Engineer: An arginine on a strand of the RNA-binding protein Hfq meets several residues of one antibody loop in this design.
The target is: MKATYNIQDYFLNQLRKDSVPTTVFLISGYQLRGLIKSFDNFTVILESEGKQQLIYKHAISTFAPARNVTLYEQETETEEVTR
The starting Fv is: VH: EVQLQESGPSLVKPSQTLSLTCSVTGDSISSGLWSWIRKFPGNKLEYMGYIPNEIFKNYHPSLKSRISITRDTSKNQYYLQLNSVTTEDTATYYCASNVGDVWGAGTTVTVSS VL: DIVLTQSPATLSVTPGDSVSLSCRASQSVFLFFHWYQQKSHESPRLLIKYKNELVSGIPSRFSGSGSGTDFTLSINSVETEDFGMYFCQQTMHNPFTFGGGTKLEIK

In silico complex, binder last:
Amino acid sequence: MKATYNIQDYFLNQLRKDSVPTTVFLISGYQLRGLIKSFDNFTVILESEGKQQLIYKHAISTFAPARNVTLYEQETETEEVTR
Amino acid sequence: EVQLQESGPSLVKPSQTLSLTCSVTGDSISSGLWSWIRKFPGNKLEYMGYIPNEIFKNYHPSLKSRISITRDTSKNQYYLQLNSVTTEDTATYYCASNVGDVWGAGTTVTVSS
Amino acid sequence: DIVLTQSPATLSVTPGDSVSLSCRASQSVFLFFHWYQQKSHESPRLLIKYKNELVSGIPSRFSGSGSGTDFTLSINSVETEDFGMYFCQQTMHNPFTFGGGTKLEIK
Repeated sequence: MKATYNIQDYFLNQLRKDSVPTTVFLISGYQLRGLIKSFDNFTVILESEGKQQLIYKHAISTFAPARNVTLYEQETETEEVTR
Repeated sequence: EVQLQESGPSLVKPSQTLSLTCSVTGDSISSGLWSWIRKFPGNKLEYMGYIPNEIFKNYHPSLKSRISITRDTSKNQYYLQLNSVTTEDTATYYCASNVGDVWGAGTTVTVSS
Repeated sequence: DIVLTQSPATLSVTPGDSVSLSCRASQSVFLFFHWYQQKSHESPRLLIKYKNELVSGIPSRFSGSGSGTDFTLSINSVETEDFGMYFCQQTMHNPFTFGGGTKLEIK
């Protein structure tokens, strides 16, 4: 079974797991700042000091995290063949 | 490493337009956040604005009517234009990557008759 | 606009002393708070980002702490190269703003 790499899900999950301070740029030009708490296929929950906002993904232009996300973790599996 | 350097006139007359260039090496300005910040006499810092991409312009509200920040990706340079300057615009001007991660050396601009 | 009030305006110390610089925000800035150092004839240098994250290359004697409106930069055992201006900055609310600075000087 091949694992399908979804860069969006991987990226968002890393921001969520590591509580990375993030700026969300909306296509309207508005900017929201906080921590990614949750997401699904259509939405992202952003939280700042206990206050949550549900943001529809189609309204989002860019995520700007405070720290880079490492995008290479899915590349580390190595299979050793022994005879 | 990213390096930034400001260039432009050191003296500008009141009512004229101040134009500064930031030359960037070690990274491409086609993406990312690129800022202008100024320091007034008396050690007051003001965040003038930044450009994250072609859609967003984030300017200080008091400057919004007379400021423009633009980029030229072919030269790897971005620019500050400040119209209708007064002596109150006398400051050291810095360009900076992101919202302040790496700063240029700064260029002092005096607005005087 | 968010006002950042730094105190004290000037702090005179002997090398080897430990010090704390204070910055108070007029409303919460959550984690979007940063500290800069500017020595004479130099550009500002980022020391601490996002309240308490030490920037790579900055000595470990620097540390940051805070609670959304009240932030502290601590320097354990001040060295002679640490004298200069220190500025706080918030990037939670537009426009981004800086504090008025604290001058750290030799006693």

Analyst: That is Arg33, facing CDR-L3. All structures and binding effects here are computed, not measured. Numbering runs sequentially along each chain, and residues without VH or VL belong to Hfq.

Engineer: What do VL Y50G, T91A and F96Y do?

Analyst: The variant is predicted to bind much worse. In the parent sequence, VL Tyr50 rests against Pro21 and Ala66, while VL Thr91 makes a backbone hydrogen bond to Arg33 and VL Phe96 lies against it. No reliable pose emerges. Glycine removes a whole ring, a plausible cost, though the three effects cannot be separated.

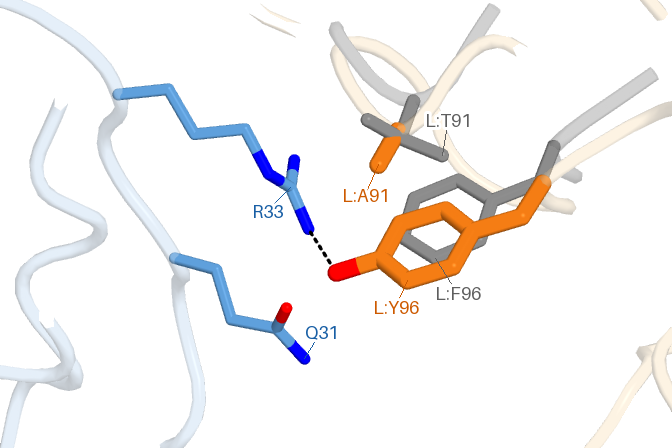
VL F96Y and T91A near Gln31 and Arg33, with old side chains gray, new ones orange and target residues blue. The close-ups each come from a single predicted structure, whose polar contacts are dashed; a bond that most other predictions lack is treated as absent in the text.

Engineer: And VL E53W with N94E?

Analyst: Predicted binding is better, and this becomes the parent sequence. VL Trp53 gives up a salt bridge to Arg67 but lays its broad ring against Pro21, Ala66 and Arg67. VL Glu94 turns a hydrogen bond with Arg33 into a salt bridge. Either could supply the gain.

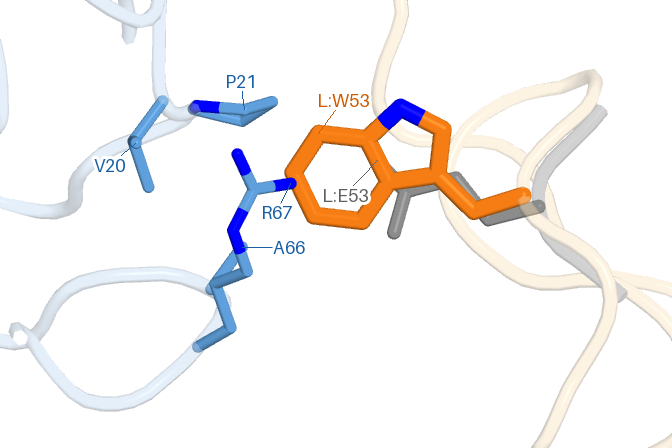
VL E53W beside Val20, Pro21, Ala66 and Arg67.

Engineer: What about VH Y50L with VL F30Y and E94A?

Analyst: That is predicted to bind far worse. VH Tyr50 normally touches Phe25 and hydrogen-bonds to Gln31 and Arg33, while VL Phe30 nestles against Gly34, Leu35, Ser48 and Glu49. The new pose is uncertain, but leucine lacks the hydroxyl and alanine cannot keep the Arg33 salt bridge.

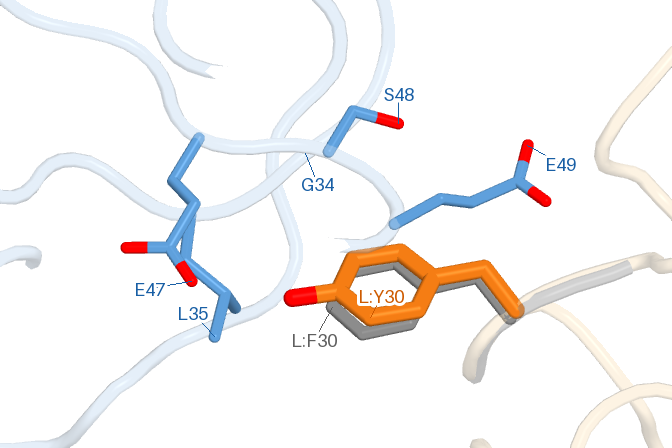
VL F30Y among Gly34, Leu35, Ser48 and Glu49.

Engineer: VL S28K and L31I?

Analyst: Much worse binding is predicted. VL Lys28 touches Glu49 without forming a salt bridge, and serine's hydrogen bond is gone. VL Ile31 contacts Pro21 instead of Leu35, and VL Trp53 loses Ala66, suggesting a wider shift in fit.

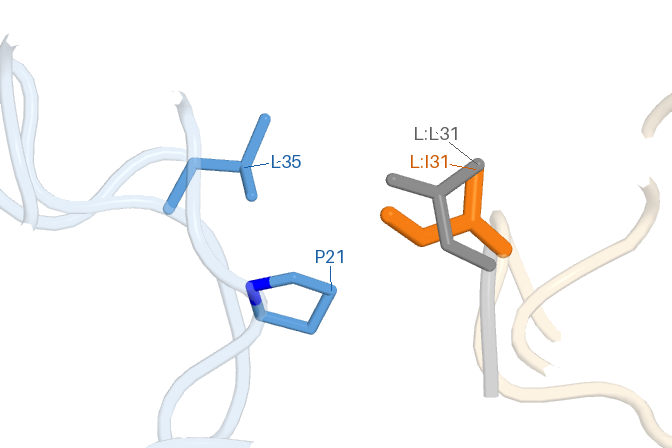
VL L31I near Pro21 and Leu35.

Engineer: How do VH S31N, P52F and N98A fare?

Analyst: They are predicted to bind better, and all three are kept. VH Pro52 touches Phe25, whereas the larger VH Phe52 reaches Thr62. The other two positions make no lasting target contact before or after, so the ring is the likeliest contributor, though it is not tested alone.

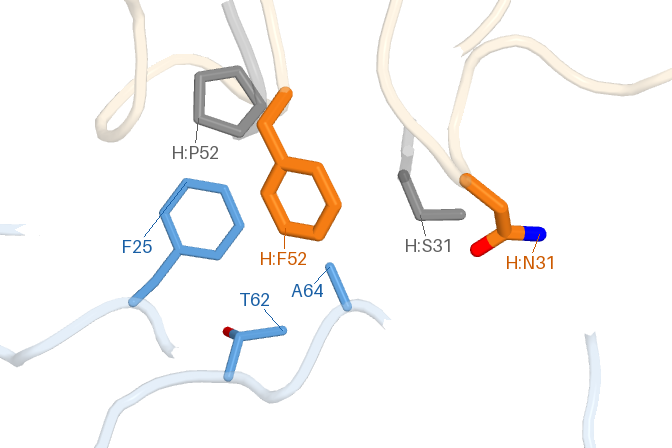
VH P52F and S31N, with Phe25, Thr62 and Ala64.

Engineer: Suppose we take VL S28V, F30V and E94L.

Analyst: The prediction is far worse binding, with no dependable pose. Valine cannot replace VL Ser28's hydrogen bond to Glu49 and offers less surface than VL Phe30. Leucine has no charge to pair with Arg33.

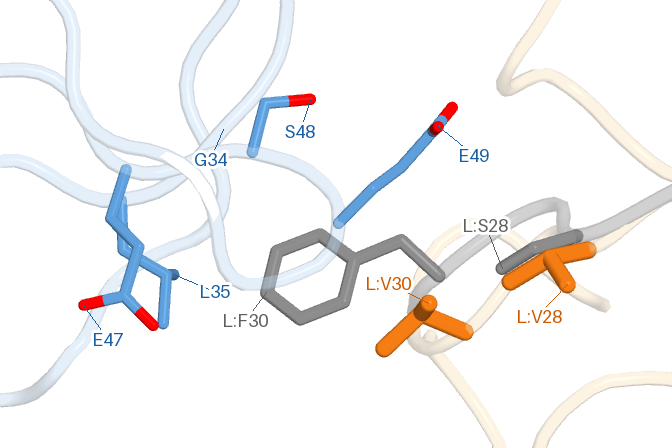
VL F30V and S28V near Gly34, Leu35, Ser48 and Glu49.

Engineer: VL L31A, W53K and M92Y?

Analyst: This variant is expected to bind much worse, and its placement is unresolved. Alanine may fall short of Leu35, and lysine puts positive charge where VL Trp53 meets Arg67. Tyrosine may fit differently from flexible VL Met92, which lies along Arg33 and bonds to it through the backbone.

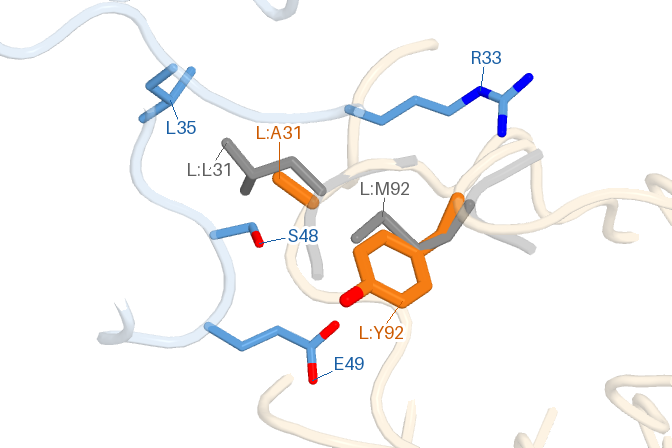
VL M92Y and L31A overlaid on the parent pose, with Arg33, Leu35, Ser48 and Glu49.

Engineer: What happens with VL L31W, Y50D and F96I?

Analyst: Modelled binding is far worse, without a trustworthy pose. Tryptophan may be too bulky beside Leu35, aspartate brings charge to nonpolar Pro21 and Ala66, and isoleucine removes the aromatic face next to Arg33.

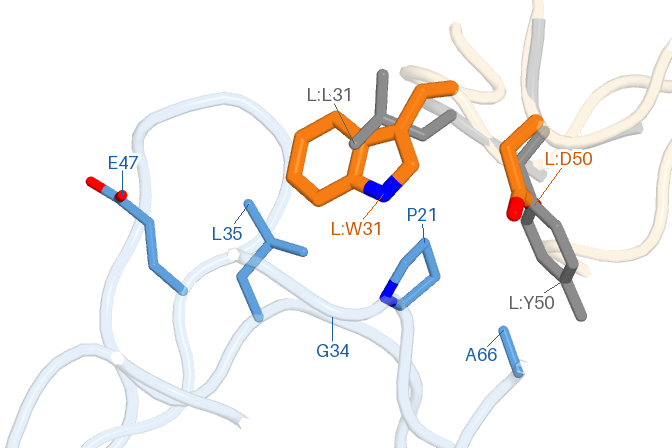
VL L31W and Y50D overlaid on the parent pose, with Pro21, Leu35 and Ala66.

Engineer: And VL F30M, T91S and F96P?

Analyst: They are predicted to bind much worse. VL Thr91 only grazes Arg33 in this parent sequence, so suspicion falls on the two lost rings, one against Gly34 and Leu35 and one against Arg33. No convincing pose is available to check that.

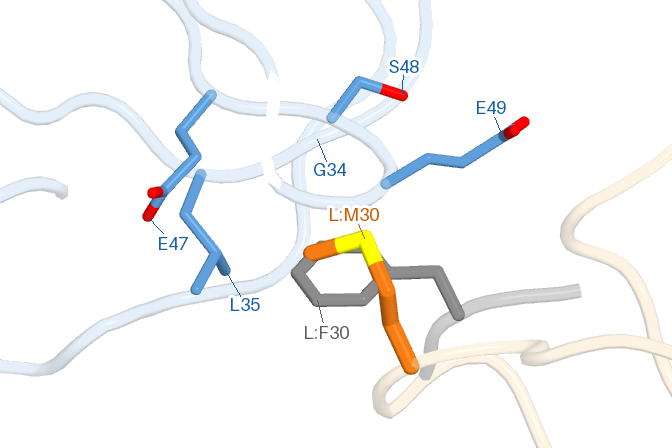
VL F30M beside Gly34, Leu35, Ser48 and Glu49.

Engineer: How about VH E54D and I55R with VL T91S?

Analyst: Better binding is predicted, and all three carry forward. VL Ser91 restores the backbone hydrogen bond to Arg33, perhaps because a smaller side chain lets the loop settle. Serine is evidently tolerated in this combination. Neither VH position holds a target contact before or after, leaving their share unexplained.

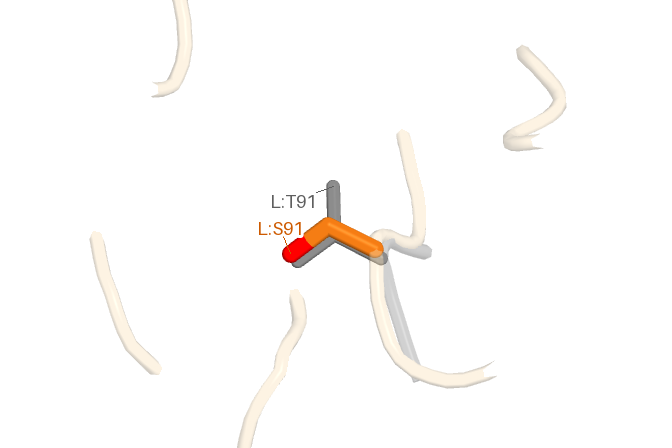
VL T91S, with no target residue close enough to be drawn.

Engineer: VL S28D and Y50R?

Analyst: The pair is predicted to bind far worse, with no clear pose. Aspartate could repel Glu49, serine's hydrogen-bond partner, and arginine replaces the ring covering Pro21 and Ala66 with a charged chain.

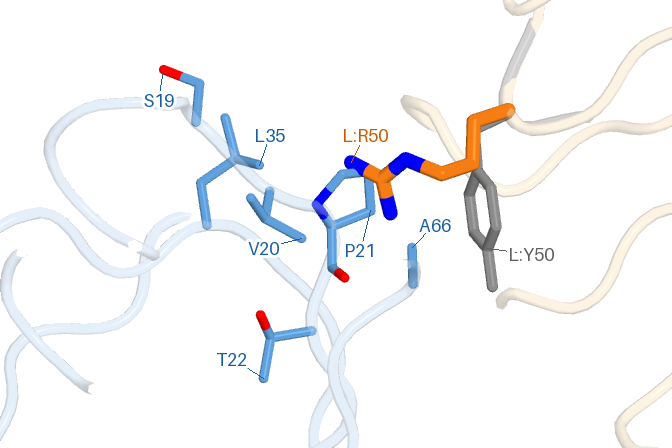
VL Y50R overlaid on the parent pose, near Val20, Pro21 and Ala66.

Engineer: What of VH D27W with VL F30H and W53Y?

Analyst: Binding comes out much worse in the prediction. VH Asp27 has a salt bridge to Arg83 in the parent sequence, which tryptophan cannot make. Both VL replacements stay aromatic but are smaller and more polar, so they may cover their patches less well. The pose is too uncertain to tell.

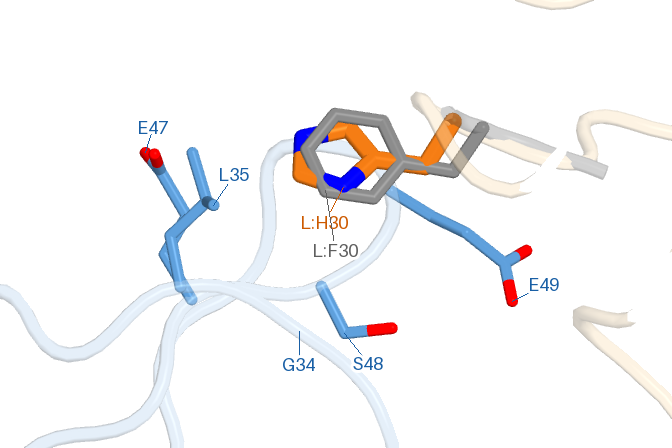
VL F30H near Gly34, Leu35, Ser48 and Glu49.

Engineer: VH F56W with VL L31W?

Analyst: It is predicted to bind far worse. VH Trp56 keeps phenylalanine's contacts with Phe25, Gly29 and Ser61, and trades packing on Leu26 for a hydrogen bond to its backbone. VL Trp31 keeps Pro21 but loses Leu35. Isoleucine there also loses Leu35, suggesting that leucine's shape matters.

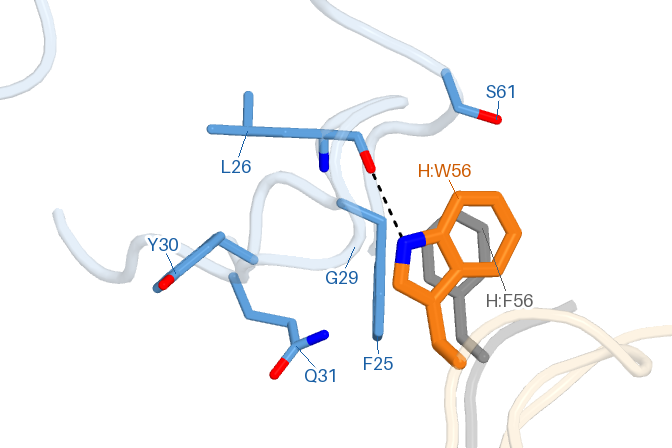
VH F56W among Phe25, Leu26, Gly29 and Ser61.

Engineer: And VL S28M, F30I and F96L?

Analyst: Predicted binding is much worse, and no pose is credible. Methionine lacks serine's hydroxyl for Glu49, and branched side chains probably cannot reproduce the flat rings against Gly34 and Arg33.

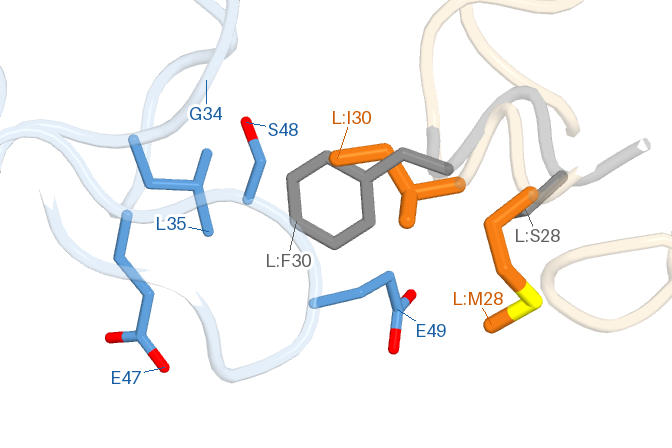
VL F30I and S28M beside Gly34, Leu35, Ser48 and Glu49.

Engineer: What about VL S28T and F30R?

Analyst: Far worse binding is expected, with the pose in doubt. Threonine keeps a hydroxyl, and arginine might seem to suit Glu49. But VL Phe30 bonds to Glu49 through the backbone and also packs against Gly34 and Leu35, where a charged chain probably fits poorly.

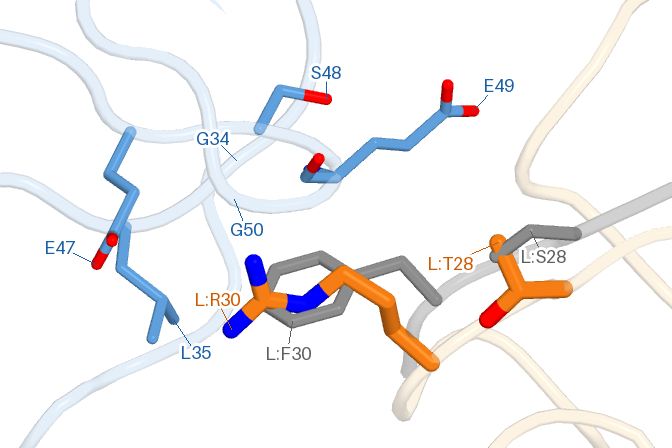
VL F30R and S28T near Gly34, Leu35, Ser48 and Glu49.

Engineer: Which design is best overall?

Analyst: The one carrying VH S31N, P52F, E54D, I55R and N98A with VL E53W, T91S and N94E. It is predicted to bind far better than the start, with a confidently modelled interface.
Its sequence is: VH: EVQLQESGPSLVKPSQTLSLTCSVTGDSISNGLWSWIRKFPGNKLEYMGYIFNDRFKNYHPSLKSRISITRDTSKNQYYLQLNSVTTEDTATYYCASAVGDVWGAGTTVTVSS VL: DIVLTQSPATLSVTPGDSVSLSCRASQSVFLFFHWYQQKSHESPRLLIKYKNWLVSGIPSRFSGSGSGTDFTLSINSVETEDFGMYFCQQSMHEPFTFGGGTKLEIK

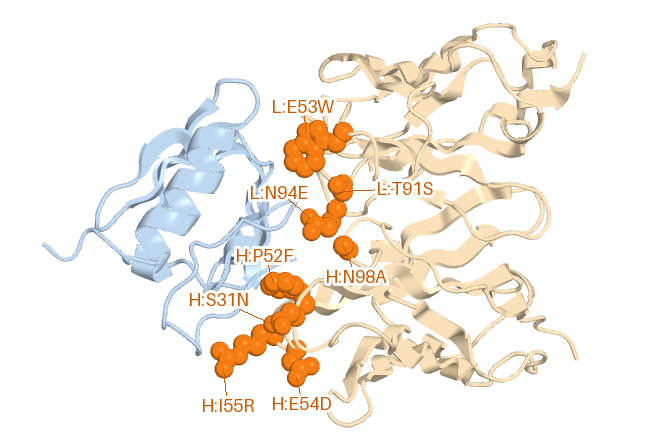
The final complex, with Hfq pale blue, the Fv pale orange and side chains changed from the start as orange spheres.

Engineer: So what does this target want?

Analyst: The predictions favor surrounding Arg33 with an acid at VL 94, a ring at VL 96 and backbone hydrogen bonds from VL Ser91 and Met92. They favor VL Tyr50 and Trp53 over Pro21 and Ala66, VL Phe30, Leu31 and Phe32 across Gly34, Leu35 and Pro21, and small, polar VL Ser28 at Glu49. VH Tyr50, Phe52 and Phe56 gather around Phe25, while VH Asp27 pairs with Arg83.

They argue against replacing VL Phe30, reshaping VL Leu31, removing the rings at VL 50 and 96, or placing like charges together. Because the mutations always come in groups, each single preference remains an inference.